Target sequence, swarming motility protein YbiA: MDELSPANPSEMVIPKFDGEIDAYWWVLCTEKYFKHWRTPDTYKMIVAGFAMKGPALTWWLHWYPRHQWVNWDAFAAIFLWKFKPEW

Starting sequence, a 92-residue minibinder: SSEPSLELSADNVRITIKFDENGNITEIILRPKGSEEEFVHKRDPDESNETMLALAIQAFAIAQNLSPEEVEELLEKYGLESLAEYFKPPPQ

Predicted starting complex, target first:
């Protein structure tokens, strides 16, 4: 069970993305994780793929190899556009 | 007895695919070289062996910066040619 509560900011976990949770929040959690663990750029996209579940994982598996294996920064911009950022 | 796992190993990473006794994949574990950290994808009930295998191959391809040809060779090595759809961008 993941604790994603703001009341415990020292816990560095990435929520699973299923296409229903807030995409901007997911990106923020994921970037916080990368900063905490100093995740190398190579592994960022592996971690992102490992965080996908269900229909989002199916989408990811077909999408990512067809979009030039983009790095995290490029991916995050595209991802937020696709999943309608909440501003 | 046979080990219920498959490993993809390289100088910088090891990926382990775990199976249950019925041959269903339960999790994928990635271990970077020189790190005690592990990245784990546990099978969600909605996911299939095909999806799990595709994810594992994708992770290995990312870690090793494999070309499309090298991914094809990897799939052939493990008898996973059915996964080729996940990895072939249209060439133009």
């Amino acid at each position: 069970m993941d604790e994603l509560s703001p009341a415990n900011p020292s816990e560095m976990v990435i929520p699973k993305f299923d296409g229903e949770i807030d995409a901007y929040w997911w990106v923020l959690c994921t970037e916080k994780y990368f900063k905490h663990w100093r995740t190398p750029d190579t592994y960022k996209m592996i971690v992102a793929g490992f965080a996908m579940k269900g229909p989002a994982l199916t989408w990811w598996l077909h999408w990512y190899p067809r979009h030039q294996w983009v790095n995290w920064d490029a991916f995050a911009a595209i991802f937020l556009w696709k999943f309608k950022p909440e501003w | 007895s046979s080990e219920p796992s498959l490993e993809l190993s390289a100088d910088n990473v090891r990926i382990t695919i775990k199976f249950d006794e019925n041959g269903n994949i339960t999790e994928i574990i990635l271990r970077p070289k020189g790190s005690e950290e592990e990245f784990v994808h546990k099978r969600d009930p909605d996911e299939s062996n095909e999806t799990m295998l595709a994810l594992a191959i994708q992770a290995f391809a990312i870690a090793q910066n494999l070309s499309p040809e090298e991914v094809e060779e990897l799939l052939e090595k493990y008898g996973l040619e059915s996964l080729a759809e996940y990895f072939k961008p249209p060439p133009q």

The site was largely helical and hydrophobic. The binder's strands covered target Tyr43, Ile46 and Phe50, while its first helix ran from Leu57 and Leu61 toward Trp60, Tyr64 and Trp69 of the target. Its third helix reached target His62 and Arg66. All structures were computer models, and all binding effects were predicted from them rather than measured.

## Round 1

The model said that the binder mutations K42W, T51E, L55T and A63H greatly weakened the interface. Leu55 had lain against target Gly49, Phe50, Leu57 and Leu61, whereas the smaller, polar threonine reached only Phe50. That loss probably outweighed new contacts from Glu51 to target Thr58 and His63 to target Tyr43. The starting design remained the current lead.

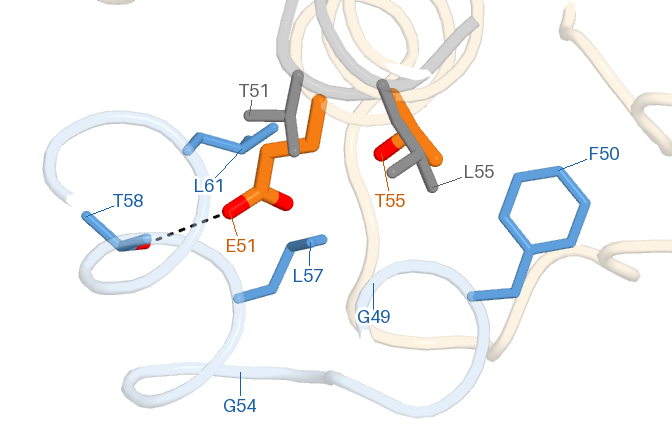
L55T and T51E near target Phe50, Leu57, Thr58 and Leu61, with old side chains gray, new ones orange and target residues blue. The close-ups each come from a single predicted structure, whose polar contacts are dashed; the discussion ignores those that don't recur across predictions.

## Round 2

F87K with P89L was predicted to be highly detrimental to binding. Lysine gave up the aromatic contact of Phe87 with target Trp69, and binder Gln58 stopped packing against that ring too, which may explain the drop. Leu89 found no lasting partner.

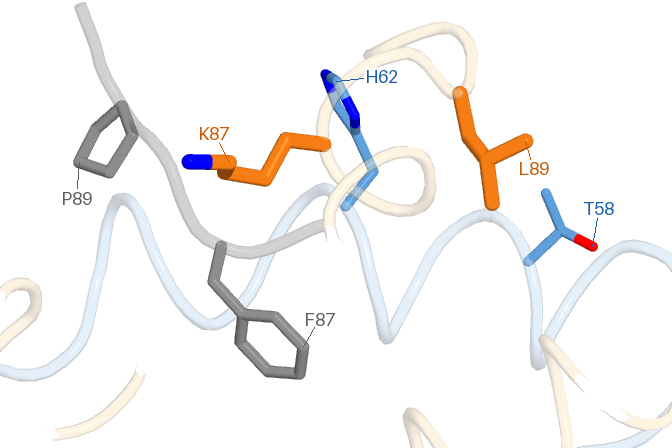
F87K and P89L near target Thr58 and His62, with the old binder laid onto the new pose.

## Round 3

When H41R and T51E were introduced, the modelled complex was tighter, and this design became the current lead. His41 had hydrogen-bonded to the backbone of target Phe50. Arginine, longer and with more donors, bonded to the backbone of both Phe50 and Met52. Glu51 traded packing against target Leu57 for a hydrogen bond to Thr58. Either new bond could have contributed.

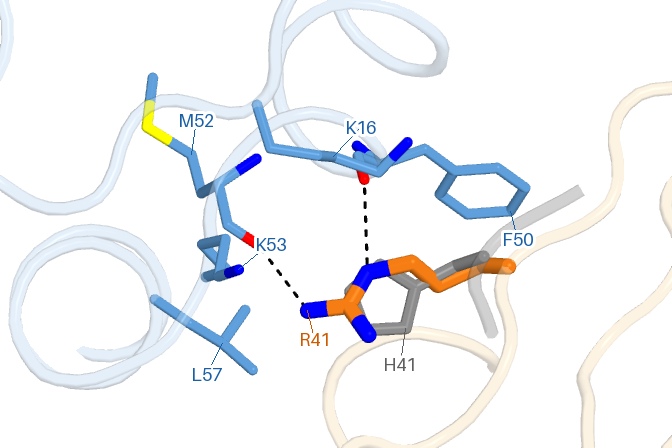
H41R beside target Lys16, Phe50 and Met52.

## Round 4

Judged against the current lead, D46L, E51K, E85D and P90D conferred little change in predicted binding and were not kept. Lys51 still bonded to target Thr58, whose hydroxyl can donate or accept. Asp85 preserved a backbone hydrogen bond to target Arg66, and Asp90 added a salt bridge to that arginine without evident net benefit.

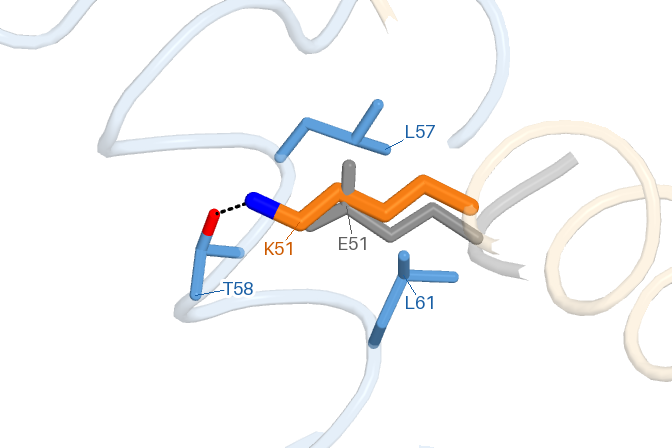
E51K beside target Leu57, Thr58 and Leu61.

## Round 5

According to the model, D44R, E47L, E51W and F87I severely weakened the interface. No reliable pose emerged, so the new contacts were unknown. Replacing Glu47 and Glu51 with hydrophobic residues plausibly cost their hydrogen bonds to target Gly54 and Thr58.

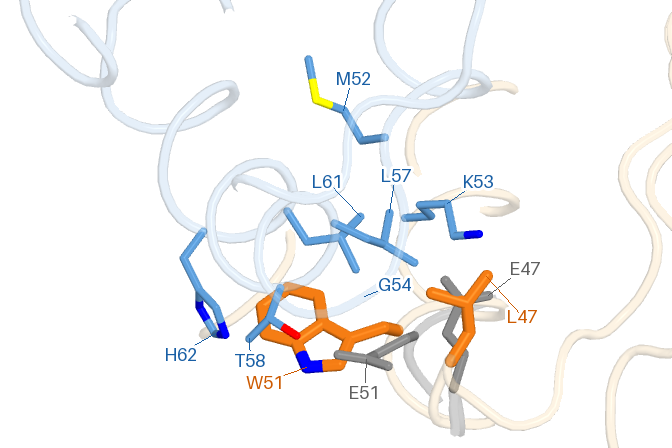
E51W and E47L near target Gly54, Leu57 and Thr58, with the variant laid onto the earlier pose.

## Round 6

S5T with I17L was expected to harm binding relative to the current lead. Neither strand position had a stable target contact before or after. Binder Gln58 and Ala61 lost their packing against target Trp69, suggesting an indirect effect, but the cause was unclear.

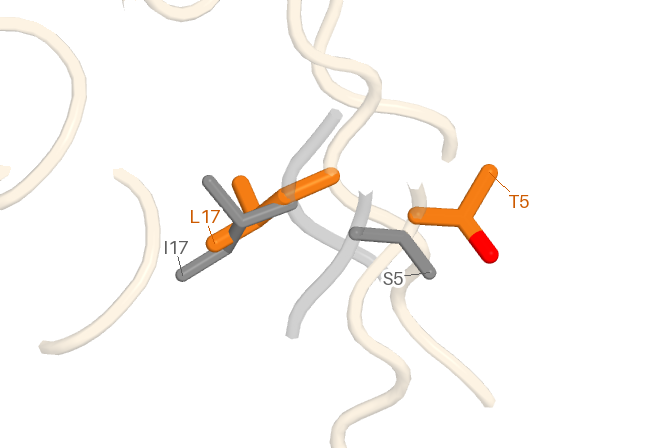
S5T and I17L, with no target residue near enough to draw.

## Round 7

With E47Q and Y86Q in place, the computed complex was weaker. Gln47 stayed against target Leu57 but lost the hydrogen bond to the Gly54 backbone. Gln86 only grazed target Leu61 and His62, where the broad tyrosine ring had rested. Both losses may have mattered.

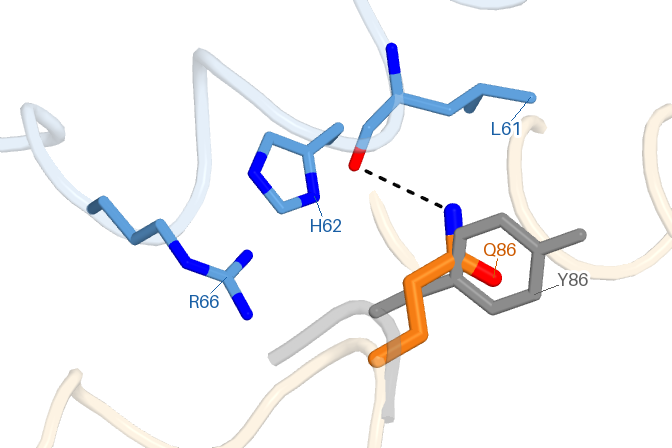
Y86Q near target Leu61, His62 and Arg66.

## Round 8

Compared with the current lead, L30I, L55Y, Q58Y and E85L conferred much poorer predicted binding, and the binder could not be placed with confidence. Leu55 and Gln58 had already fitted against target residues including Phe50 and Trp60, so two bulky tyrosines may have overcrowded this helix face.

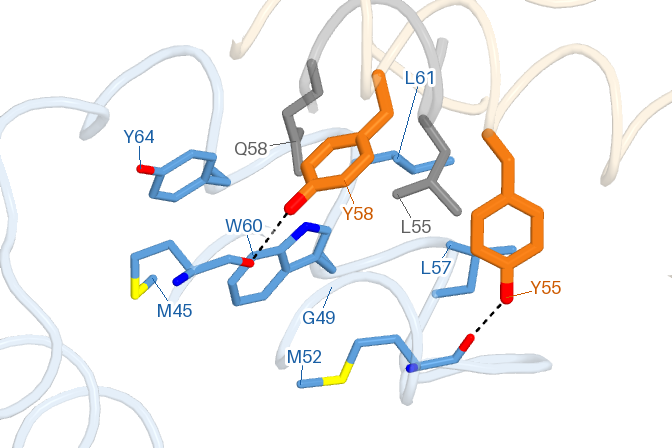
Q58Y and L55Y near target Gly49, Leu57, Trp60 and Tyr64.

## Round 9

The model indicated that L55F with I62T sharply weakened the interface, again leaving the pose uncertain. Phenylalanine may have been too large for the space Leu55 filled. Threonine also offered less nonpolar surface where Ile62 had met target Met45, Ile46, Tyr64 and Trp69.

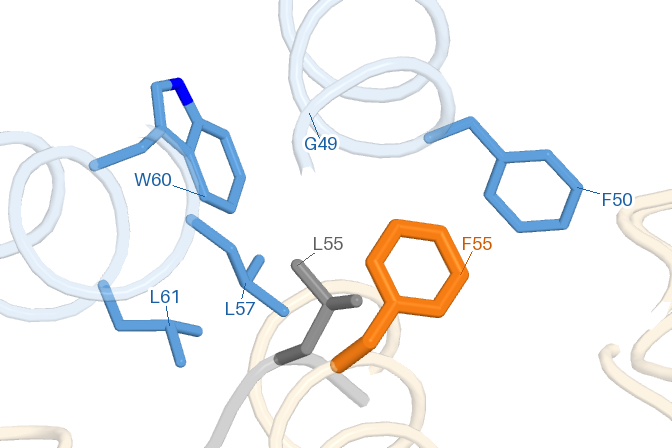
L55F among target Gly49, Phe50, Leu57, Trp60 and Leu61.

## Round 10

N12V, E37F, E47L and Y86L were predicted to be detrimental to binding. Val12 lost a backbone hydrogen bond to target Tyr43, and Leu47 could not replace the bond to target Gly54. Phe37 found no steady partner. Leu86 scarcely reached target Leu61 and His62, suggesting that hydrophobicity alone could not stand in for the tyrosine ring.

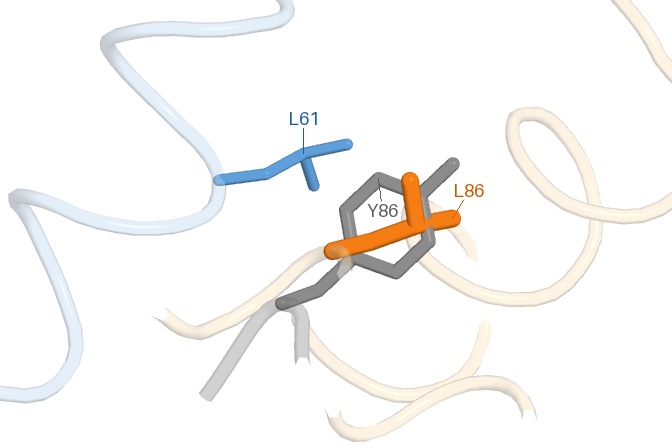
Y86L near target Leu61, with the old binder laid onto the new pose.

## Round 11

When L30F, E85D, F87Y and P90L were introduced, the modelled complex was about as tight, and the current lead stood. All four positions kept their partners. Phe30 still covered target Tyr43, Ile46 and Phe50, and Tyr87 still met target Pro65 and Trp69, so both places apparently had room for a little more bulk.

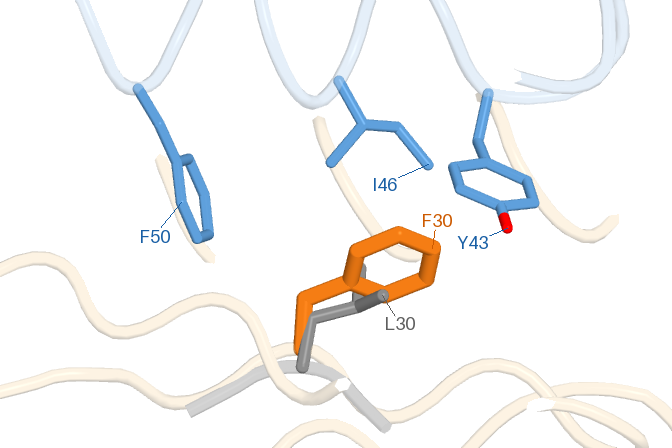
L30F against target Tyr43, Ile46 and Phe50.

## Round 12

Against the current lead, R41Y and D44Q conferred greatly diminished predicted binding. Tyr41 bonded to the backbone of target Met52 but no longer to that of Phe50, and several binder contacts with target Trp69 disappeared. New packing between Gln44 and target Lys53 apparently could not compensate.

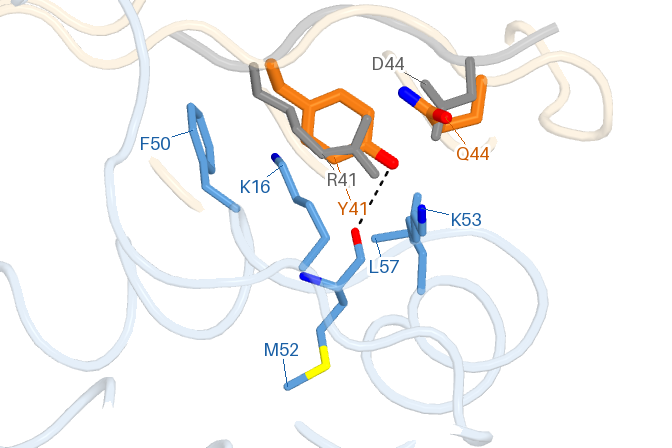
R41Y and D44Q near target Phe50, Met52 and Lys53.

## Round 13

The model said that R41V, Q58A, F87L and K88E left the interface far weaker. Val41 lost both of arginine's hydrogen bonds, Ala58 lost target Trp60, Tyr64 and Trp69, and Leu87 left target Pro65 and Trp69. Glu88 dropped a backbone bond to target Arg66. The binder shifted, probably because so many anchors went at once.

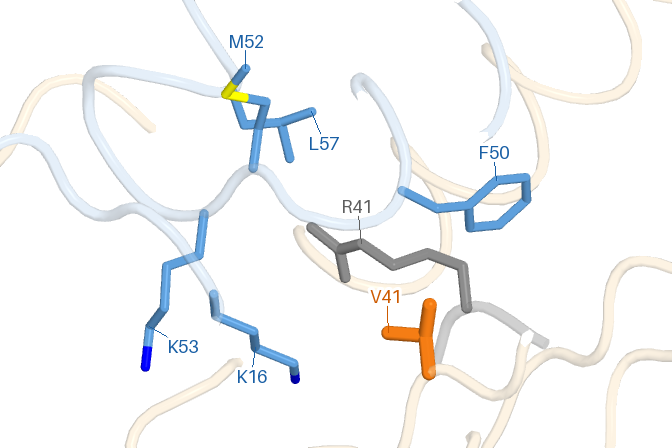
R41V beside target Lys16, Phe50 and Met52.

## Round 14

N12S with A59L was expected to be very damaging to binding. Both positions kept their partners, yet the pose moved and binder Glu51 lost its bond to target Thr58. Ala59 had sat directly against target Ile46 and Phe50, so the larger leucine may have acted as a wedge.

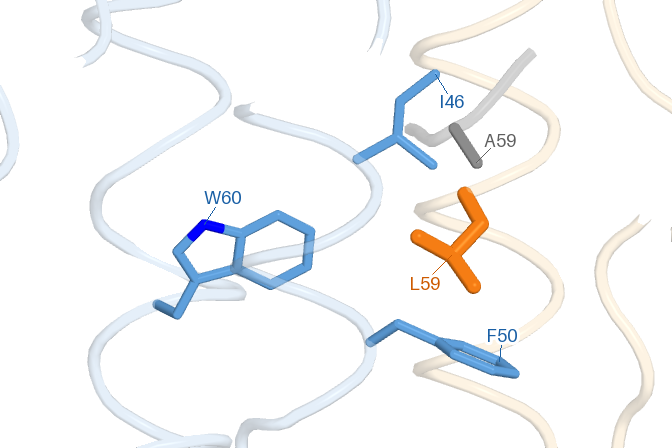
A59L against target Ile46, Phe50 and Trp60.

## Round 15

Once L30W and Q58H were made, the predicted complex was weaker. Trp30 reached target Val47, but binder Phe39 lost that same contact. His58 stayed against target Trp60 without the hydrogen bond, and exchanged target Tyr64 and Trp69 for Leu61 and Pro65. The rings seemed to redistribute packing rather than extend it.

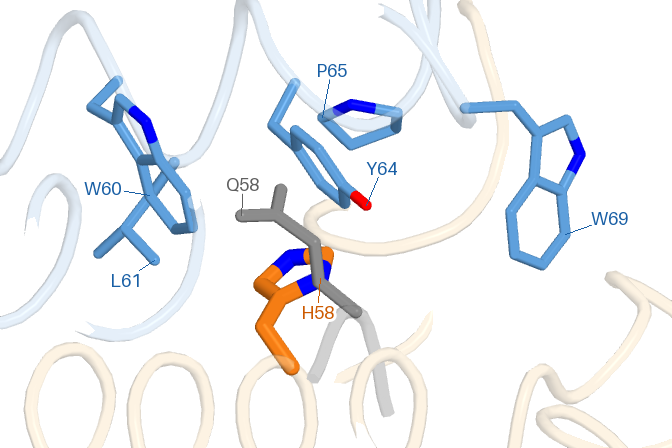
Q58H near target Trp60, Leu61, Tyr64 and Pro65.

## Round 16

Judged against the current lead, G34D, S35Y, E37Y and Q58R conferred improved predicted binding, and all four were carried forward. Three previously unengaged loop positions now met the target. Asp34 hydrogen-bonded to target Tyr43, Tyr35 bonded to the target Trp37 backbone while resting on Thr39 and Pro40, and Tyr37 lay against target Trp37.

Arg58 still packed against target Trp60 and Tyr64, but lost the Trp60 hydrogen bond and the Trp69 contact. The loop therefore seemed the likelier source of the gain, although no variant isolated it.

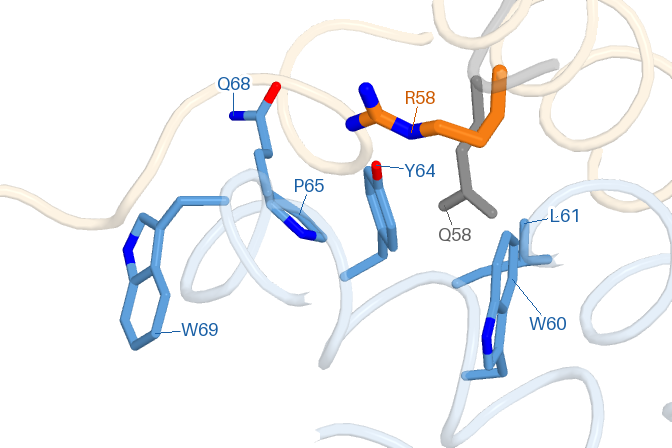
Q58R near target Trp60, Tyr64 and Trp69.

## Round 17

The model said that S5T, D11P, E38P and V40I left the interface about as strong, so the current lead was retained. Pro38 and Ile40 met target Ala7 and Ser5, and binder Asp44 formed a salt bridge with target Lys16. These peripheral gains may have been small, or offset by binder Leu30 losing target Tyr43.

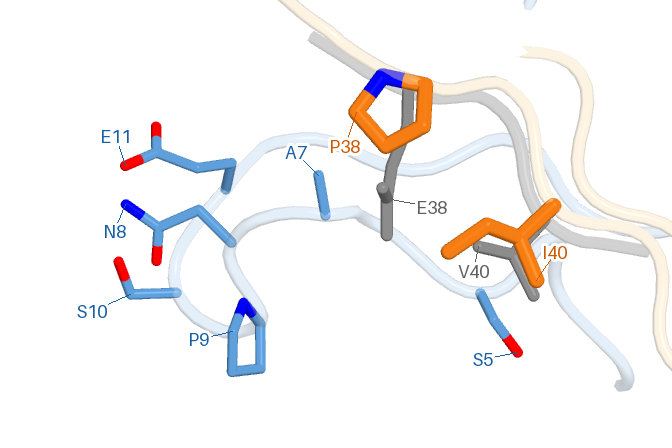
V40I and E38P near target Ser5, Ala7 and Pro9.

## Round 18

P32A, D44E, E51D and I62S were predicted to be strongly detrimental to binding. The shorter Asp51 lost the bond to target Thr58, and Ser62 kept target Ile46 but lost Trp60 and Tyr64. The hydrogen bonds from binder Asp34 and Tyr35 also vanished. A salt bridge from Glu44 to target Lys16 apparently could not make up for these losses.

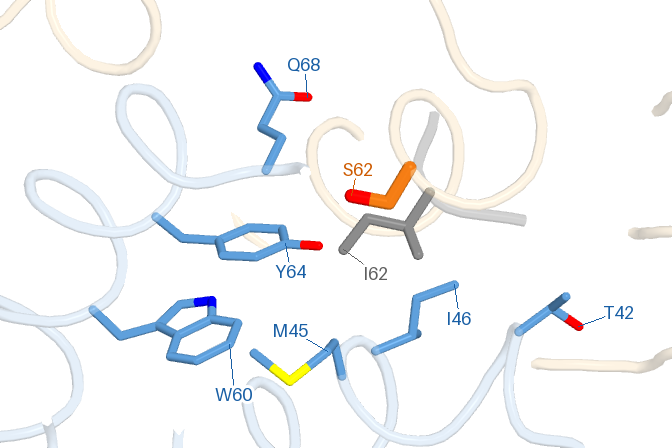
I62S near target Ile46, Trp60 and Tyr64.

## What the predictions favored

The best design came from round 16 and carried G34D, S35Y, E37Y, H41R, T51E and Q58R. Its interface was modelled with confidence, and its predicted binding was far better than that of the start.

Final sequence: SSEPSLELSADNVRITIKFDENGNITEIILRPKDYEYEFVRKRDPDESNEEMLALAIRAFAIAQNLSPEEVEELLEKYGLESLAEYFKPPPQ

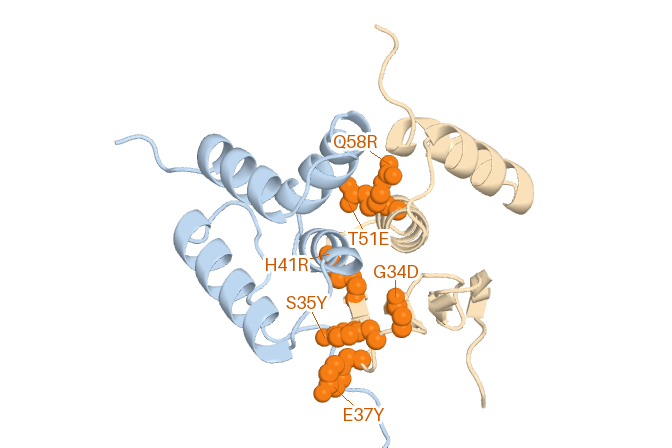
The final complex, with the target pale blue, the binder pale orange and side chains that differ from the start as orange spheres.

Because mutations always came in groups, the preferences of single positions were inferences. The predictions favored a closely fitted hydrophobic center, with binder Leu55, Ala59 and Ile62 against target Ile46, Phe50, Trp60 and their neighbors, flanked by binder Leu30, Phe39 and Tyr86. Around it, they favored arginine at 41 to bond with the target backbone, a long polar side chain at 51 to reach target Thr58, and a loop bearing Asp34, Tyr35 and Tyr37 to engage target Trp37 and Tyr43.

Predicted binding fell in designs that enlarged binder position 55 or 59, put small polar residues at 55 or 62, replaced Arg41 or Glu47, or removed the aromatic ring at 86 or 87. Extra salt bridges at the rim brought no evident gain. The predictions instead favored preserving the hydrophobic center while adding hydrogen bonds and aromatic packing around it.